A lone tyrosine sits on a helix of our target, an archaeal PUA domain-containing protein, in a site it shares with small greasy side chains and plenty of charge. Facing it is a 94-residue helical minibinder. Every structure and binding effect here is inferred by computation, and none has been measured.

Target sequence: MQEPTPKELIRLRAVADYLFDRGVGSRLFPEGVRIIKTRGRIRQVWLGDKILCTIRASDGFIVLNRRGAELLHAALRPPRLRVMVSEEAAPFVATGKTVFAKHVISADPEIRPAEEVLVVDPGDRLLASGRALLSGEEMMAFKTGVAVVVRRGTGGA

Starting binder: RRSRFERARAIAAYLLSMGTPESEAAAADFLFSFYLGNIEDEEERRRVEARIEALGIEAEDVGLSAEEFDRIEDSEAFMEAMREKLEEVERERQ

The binder's first two helices lie against the target helix that carries R11, V15 and Y18, and reach the target's S58–D59 loop. At each step, a script makes swaps in the running best, and the variant is compared with it.

## Step 1: Positions 38 and 49

Binder N38 hydrogen-bonds to the backbone of target S58, while binder E49 only grazes target R39 and R41. What does N38->D/E49->R do?

Prediction: The pair underperforms badly in silico, with no reliable bound structure. Aspartate lacks asparagine's hydrogen-bond donor, and the new arginine may be repelled by the target's own, but either swap could be responsible. The starting design stays.

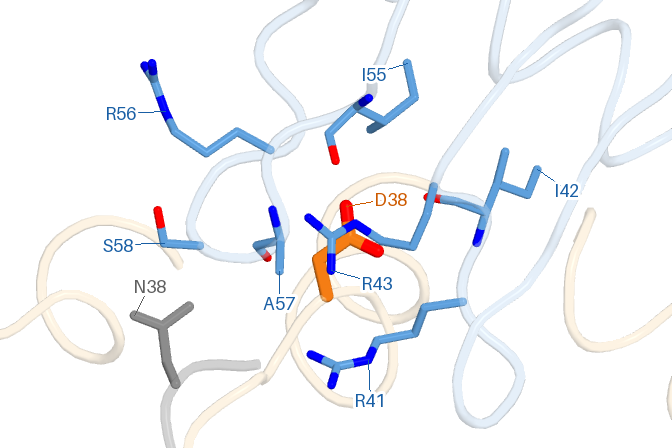
N38->D laid onto the earlier pose near target R56, A57 and S58, with the old side chain gray, the new one orange and target residues blue. These views use one predicted model apiece and draw its polar contacts as dashes; a bond that most other predictions lack is treated as absent in the text.

## Step 2: Aspartate 29

On the second helix, binder D29 rests against target K7 and forms a salt bridge with target R11. How does D29->N fare?

Prediction: Predicted binding is sharply reduced, and the complex can no longer be modelled with confidence. Asparagine has nearly the same shape but no charge, which suggests that the attraction to this basic patch matters. The swap is dropped.

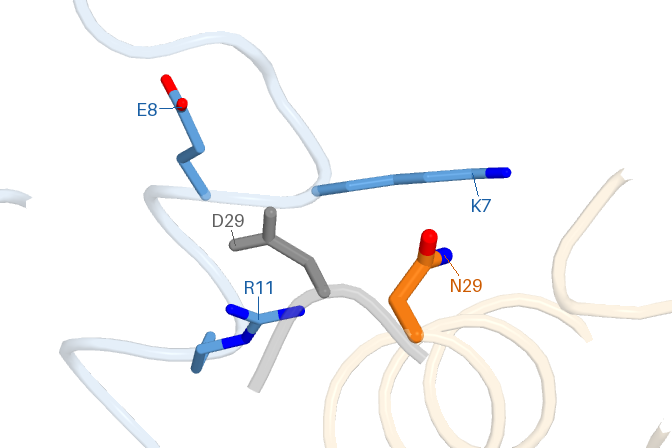
D29->N beside target K7, E8 and R11.

## Step 3: Serine 33

One turn along, binder S33 just brushes target R11 and R41. What comes of S33->D?

Prediction: The swap is computed to be highly favorable and joins the running best. D33 packs against both arginines and makes a salt bridge with R11, while binder D29 trades its packing on target K7 for a salt bridge. A carboxylate probably satisfies this positive surface as a small hydroxyl cannot.

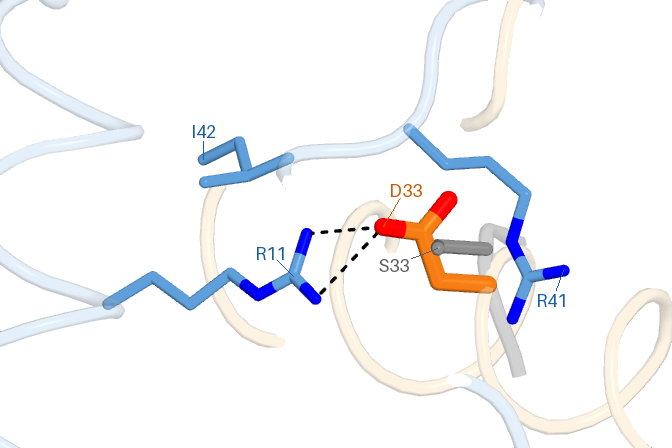
S33->D with target R11 and R41.

## Step 4: Positions 2 and 22

Binder R2, in the opening loop, hydrogen-bonds to target Y18, and binder E22 leans on target I10. Where does R2->K/E22->R lead?

Prediction: Predicted affinity is lower, so neither swap is kept. K2 retains the hydrogen bond and R22 touches target P6 as well as I10, but binder R4 stops packing on target S58. Reversing a charge near a basic helix may be the cost, though the pair cannot be untangled.

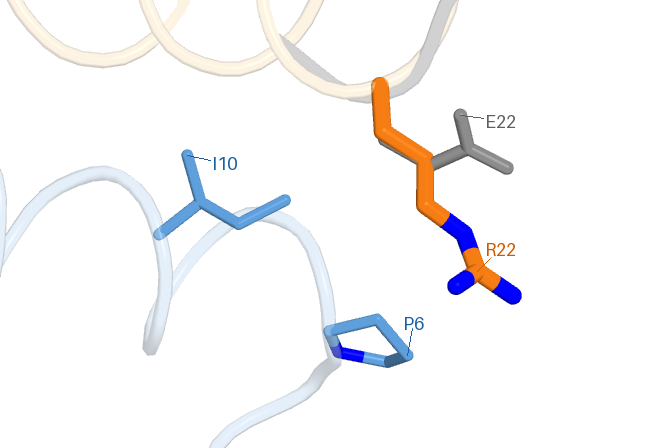
E22->R next to target P6 and I10.

## Step 5: Arginine 2

Binder R2 still has its hydrogen bond to target Y18. What about R2->Y?

Prediction: Predicted binding is essentially unchanged, and the running best keeps R2. Y2 finds no lasting contact, and the salt bridge from binder D29 to target K7 also disappears. Neither lost interaction seems essential.

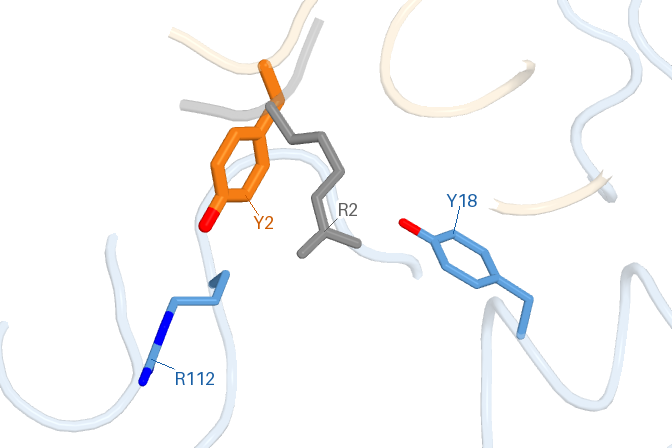
R2->Y with target Y18 and R112.

## Step 6: Arginine 7

On the first helix, binder R7 packs against target F61 and sits close to the like charge of target R56. How does R7->K compare?

Prediction: Lysine outperforms arginine in silico and is carried forward. Binder K7 packs on both Y18 and F61 and is no longer close to R56, although binder D29 loses its bridge to target K7. The slimmer side chain plausibly fits the aromatic rings with less repulsion.

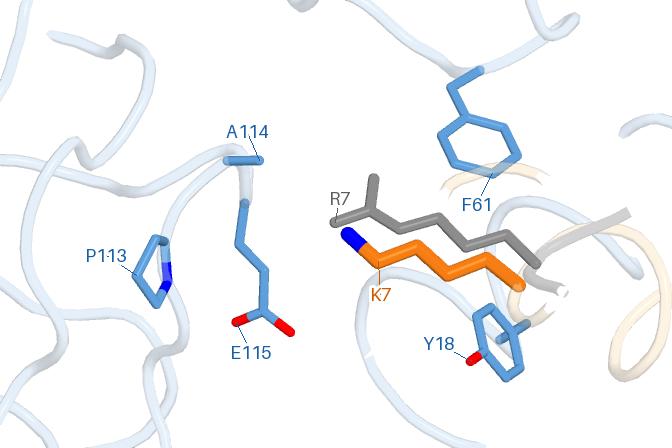
R7->K among target Y18, F61 and E115.

## Step 7: Positions 11 and 25

Binder I11 nestles against target V15, Y18 and F61, and binder A25 touches target K7. What happens with I11->F/A25->W?

Prediction: The combination is computed to be unfavorable and is set aside. F11 adds target A14, W25 adds target E8, and binder D29 reaches target R41. Around target Y18, binder Y14 gains contact while binder R2, K7 and A10 lose theirs. The extra bulk may shift the helices, with neither swap singled out.

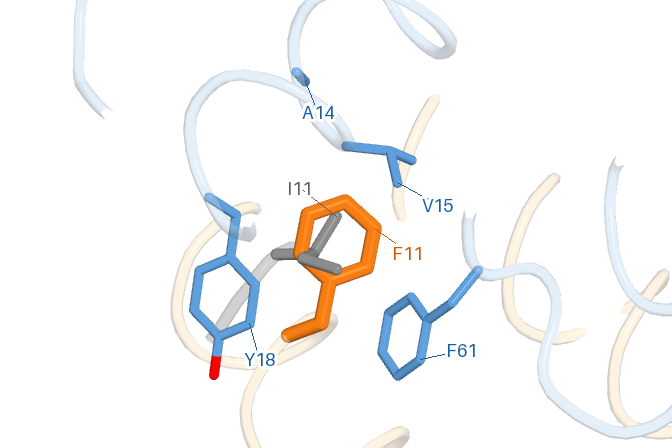
I11->F against target A14, V15, Y18 and F61.

## Step 8: Serine 23

Binder S23, early in the second helix, hardly meets target I10. What is the effect of S23->A?

Prediction: Predicted affinity is about the same, and serine stays. Alanine is just as marginal a neighbor to I10, so the hydroxyl probably does little for the interface. Elsewhere, binder R45 comes near the like charge of target R41.

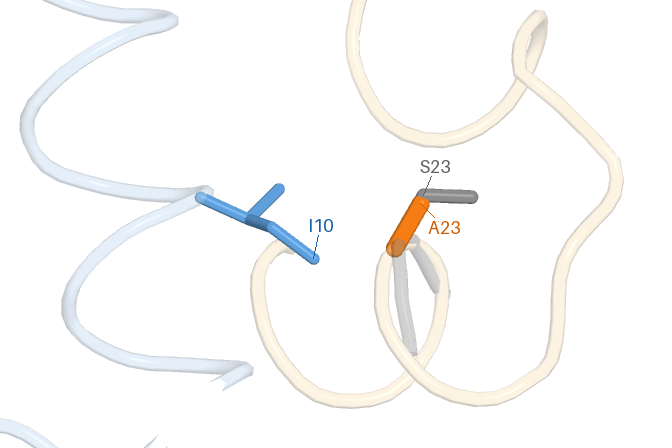
S23->A near target I10.

## Step 9: Positions 26 and 50

Binder A26 sits against target K7, I10 and R11, while binder A50, on the third helix, has no consistent target contact. How does A26->G/A50->E turn out?

Prediction: Predicted binding is improved, and both swaps enter the running best. G26 only skims target K7 and R11, and E50 stays off the interface, but binder L15 gains target R11 and binder M18 gains target I10. Removing a methyl may let the helices settle closer, or the added negative charge may suit the basic site.

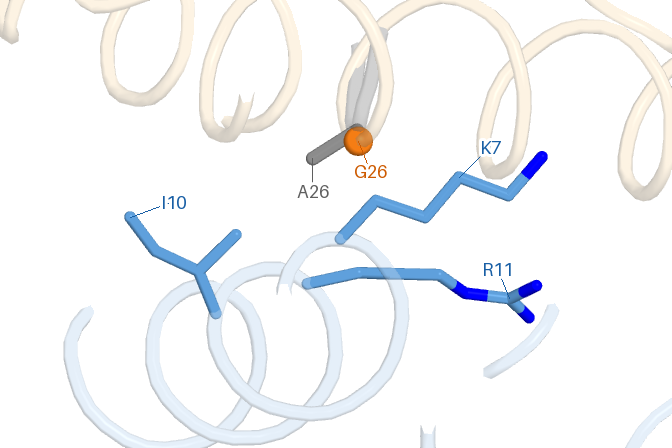
A26->G facing target K7, I10 and R11.

## Step 10: Positions 1 and 25

Binder R1 lies against target P113, and binder A25 against target K7. What does R1->I/A25->D bring?

Prediction: This variant underperforms in silico and is not kept. I1 has no stable contact, and binder R2 loses its hydrogen bond to target Y18. D25 packs on target K7 without forming a salt bridge, so the acid may gain too little to offset a looser terminus.

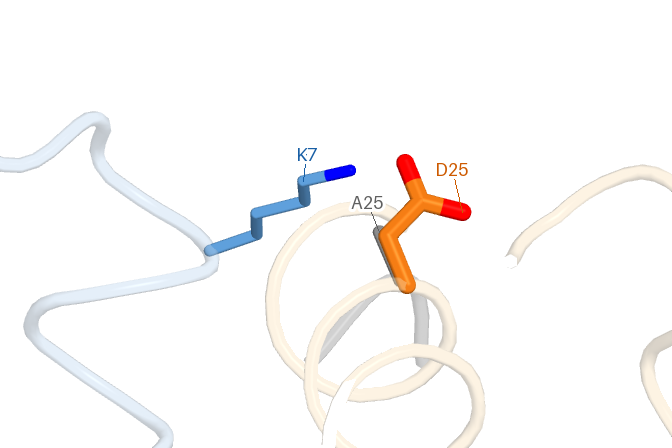
D25 from the swap A25->D, alongside target K7.

## Step 11: Positions 22 and 30

Binder E22 now lightly touches target P6, K7 and I10, while binder F30 packs against target R11, V15 and G60. What follows from E22->I/F30->Q?

Prediction: Predicted affinity is far lower, no dependable pose emerges, and the pair is discarded. Replacing a central aromatic ring with a polar amide is the likelier cause, though the loss of E22's charge could contribute.

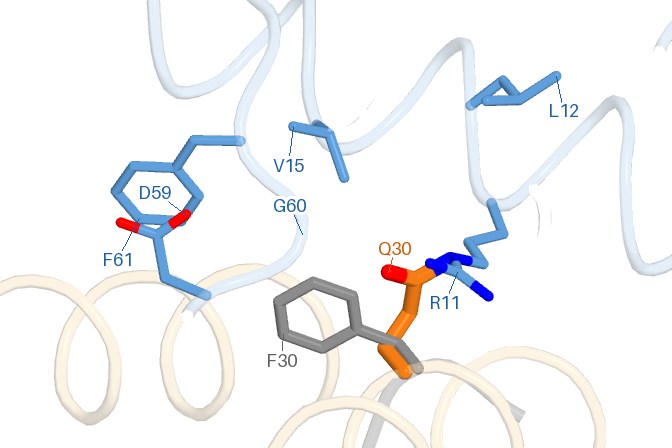
F30->Q laid onto the earlier pose, near target R11, V15, G60 and F61.

## Step 12: Lysine 7

Binder K7 lies along target Y18 and F61. How does K7->L perform?

Prediction: Leucine is computed to be unfavorable, so lysine remains. L7 packs on the same rings, and the contacts do not explain the drop. Lysine may offer a blend of flexibility and a compact charged tip that neither leucine nor arginine matches.

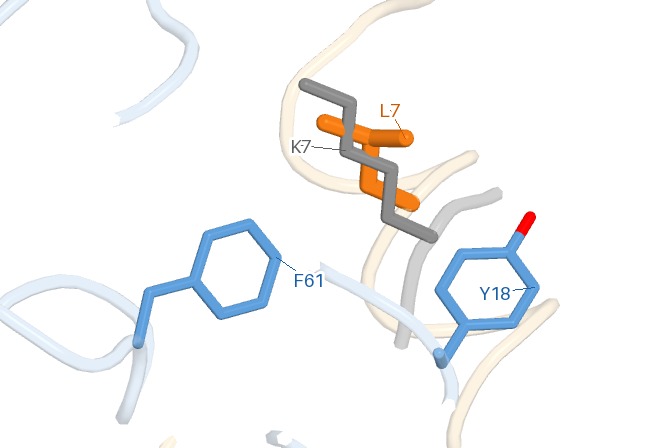
K7->L with target Y18 and F61.

## Step 13: Glycine 37

Binder G37, late in the second helix, is in faint contact with target R41, A57 and S58. What does G37->M change?

Prediction: Predicted binding is reduced, and glycine is retained. M37 packs on R41 and A57, and binder D29 regains target K7. However, binder R4 loses a hydrogen bond to S58, and binder D33 loses a backbone hydrogen bond with R41. Methionine may be crowding out these polar contacts.

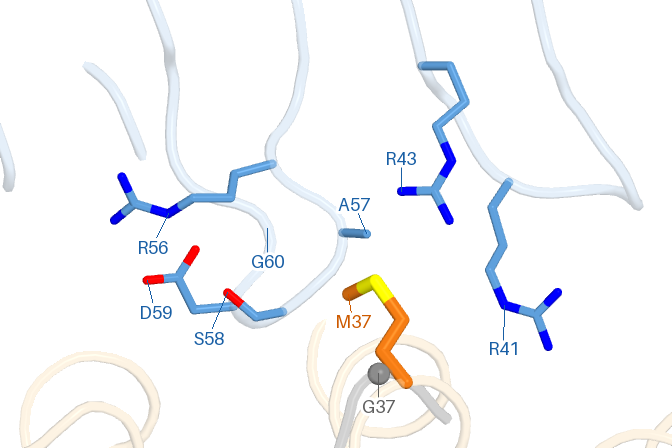
M37 from the swap G37->M, amid target R41, A57 and S58.

## Step 14: Leucine 15

Binder L15 spans target I10, R11 and A14. What about its isomer, in L15->I?

Prediction: Isoleucine underperforms leucine in silico and is passed over. It holds only A14, and binder R4 loses its hydrogen bond to target S58. Branching closer to the backbone probably costs the reach needed along the target helix.

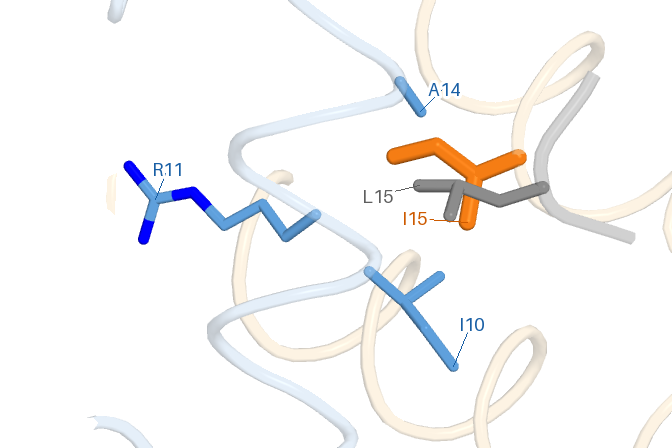
L15->I opposite target I10, R11 and A14.

## Step 15: Positions 14 and 33

Binder Y14 packs on target A14, D17 and R22 and hydrogen-bonds to D17. Binder D33 now bridges target R11, R41 and R43, and has a backbone hydrogen bond with R41. How does Y14->W/D33->E fare?

Prediction: The pair is computed to be strongly unfavorable and goes no further. W14 keeps the packing but not the hydrogen bond. E33 still bridges R11 and R43, but loses both polar links to R41, and nearby packing thins. Either the missing hydroxyl or the longer acid could upset the fit.

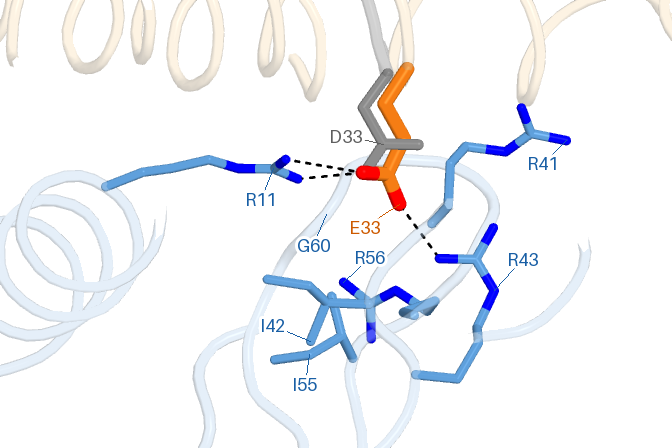
D33->E among target R11, R41 and R43.

## Step 16: Positions 14 and 29

Binder Y14 again meets target A14, D17 and R22, and binder D29 packs and forms a salt bridge with target R11. What comes of Y14->H/D29->S?

Prediction: Predicted binding falls steeply, leaving the running best as it is. H14 touches only A14. S29 hydrogen-bonds to R11 in place of the salt bridge, and binder D33 loses part of its hold on R11 and R41. This echoes step 2, where D29's charge is also removed, though histidine may share the blame.

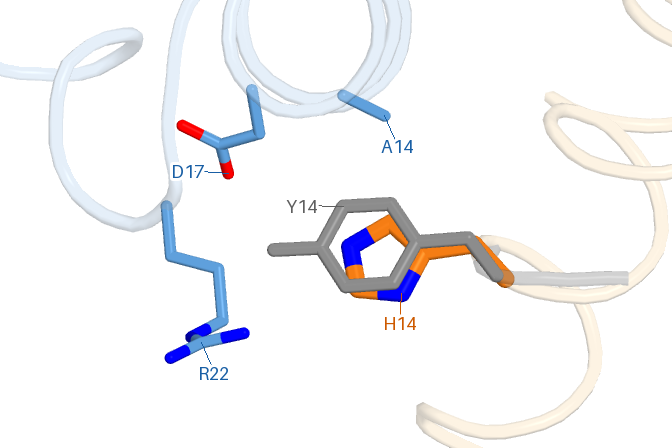
Y14->H near target A14, D17 and R22.

## Step 17: Positions 69 and 72

Binder F69, on the fourth helix, and binder I72, in a loop, make no sustained contact with the target. What does F69->L/I72->A do?

Prediction: Predicted affinity is higher, and both swaps are kept. Neither new residue engages the target, so the contacts offer no explanation. An effect on the binder's own fold is possible.

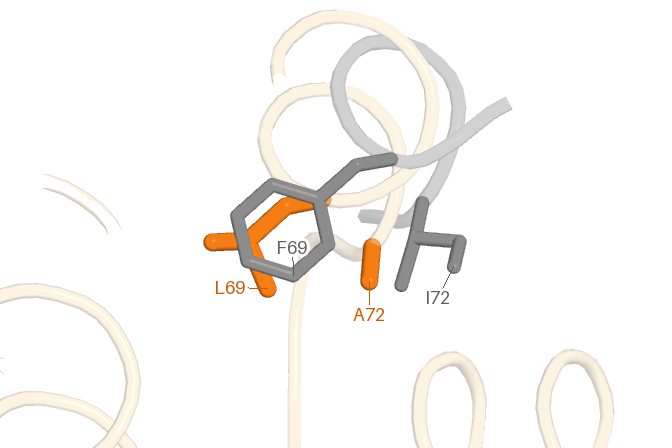
F69->L/I72->A, with no target residue close enough to draw.

## What the target wants

The best design overall carries R7->K/A26->G/S33->D/A50->E/F69->L/I72->A. It far outperforms the start in silico and has a confidently modelled interface.

Final binder: RRSRFEKARAIAAYLLSMGTPESEAGAADFLFDFYLGNIEDEEERRRVEERIEALGIEAEDVGLSAEELDRAEDSEAFMEAMREKLEEVERERQ

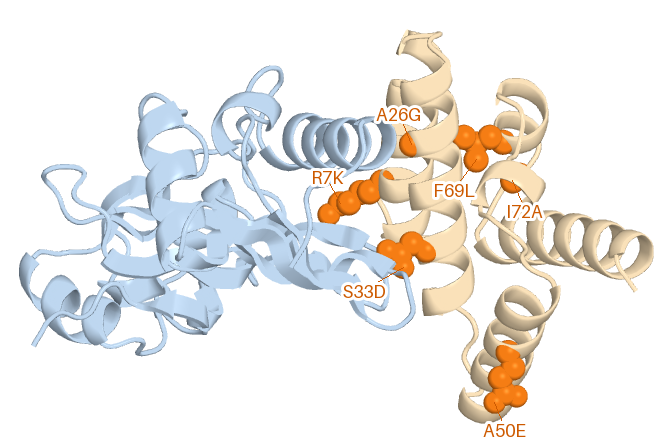
The whole final complex, with the target pale blue, the binder pale orange and side chains that differ from the start as orange spheres.

Above all, the predictions favor short acids at binder positions 29 and 33, facing target R11 and, for D33, also R41 and R43. Beside them, binder I11, L15 and F30 supply hydrophobic packing along the target helix. Leucine is preferred to isoleucine at 15, and lysine to arginine or leucine at 7, against target Y18 and F61.

The predictions also lean toward keeping binder F30, Y14 with its hydrogen bond to target D17, and N38 with its bond to the target S58 backbone, although these are only changed in pairs. Small residues appear to suit binder positions 26 and 37, while 2 and 23 tolerate the single swaps tried.

The changes to avoid, by these predictions, are neutralizing binder D29, filling the space at binder G37 and, more tentatively, adding bulk at binder 11 and 25 or positive charge near the target's basic residues. Extra contacts alone do not improve predicted binding when they come at the expense of existing ones.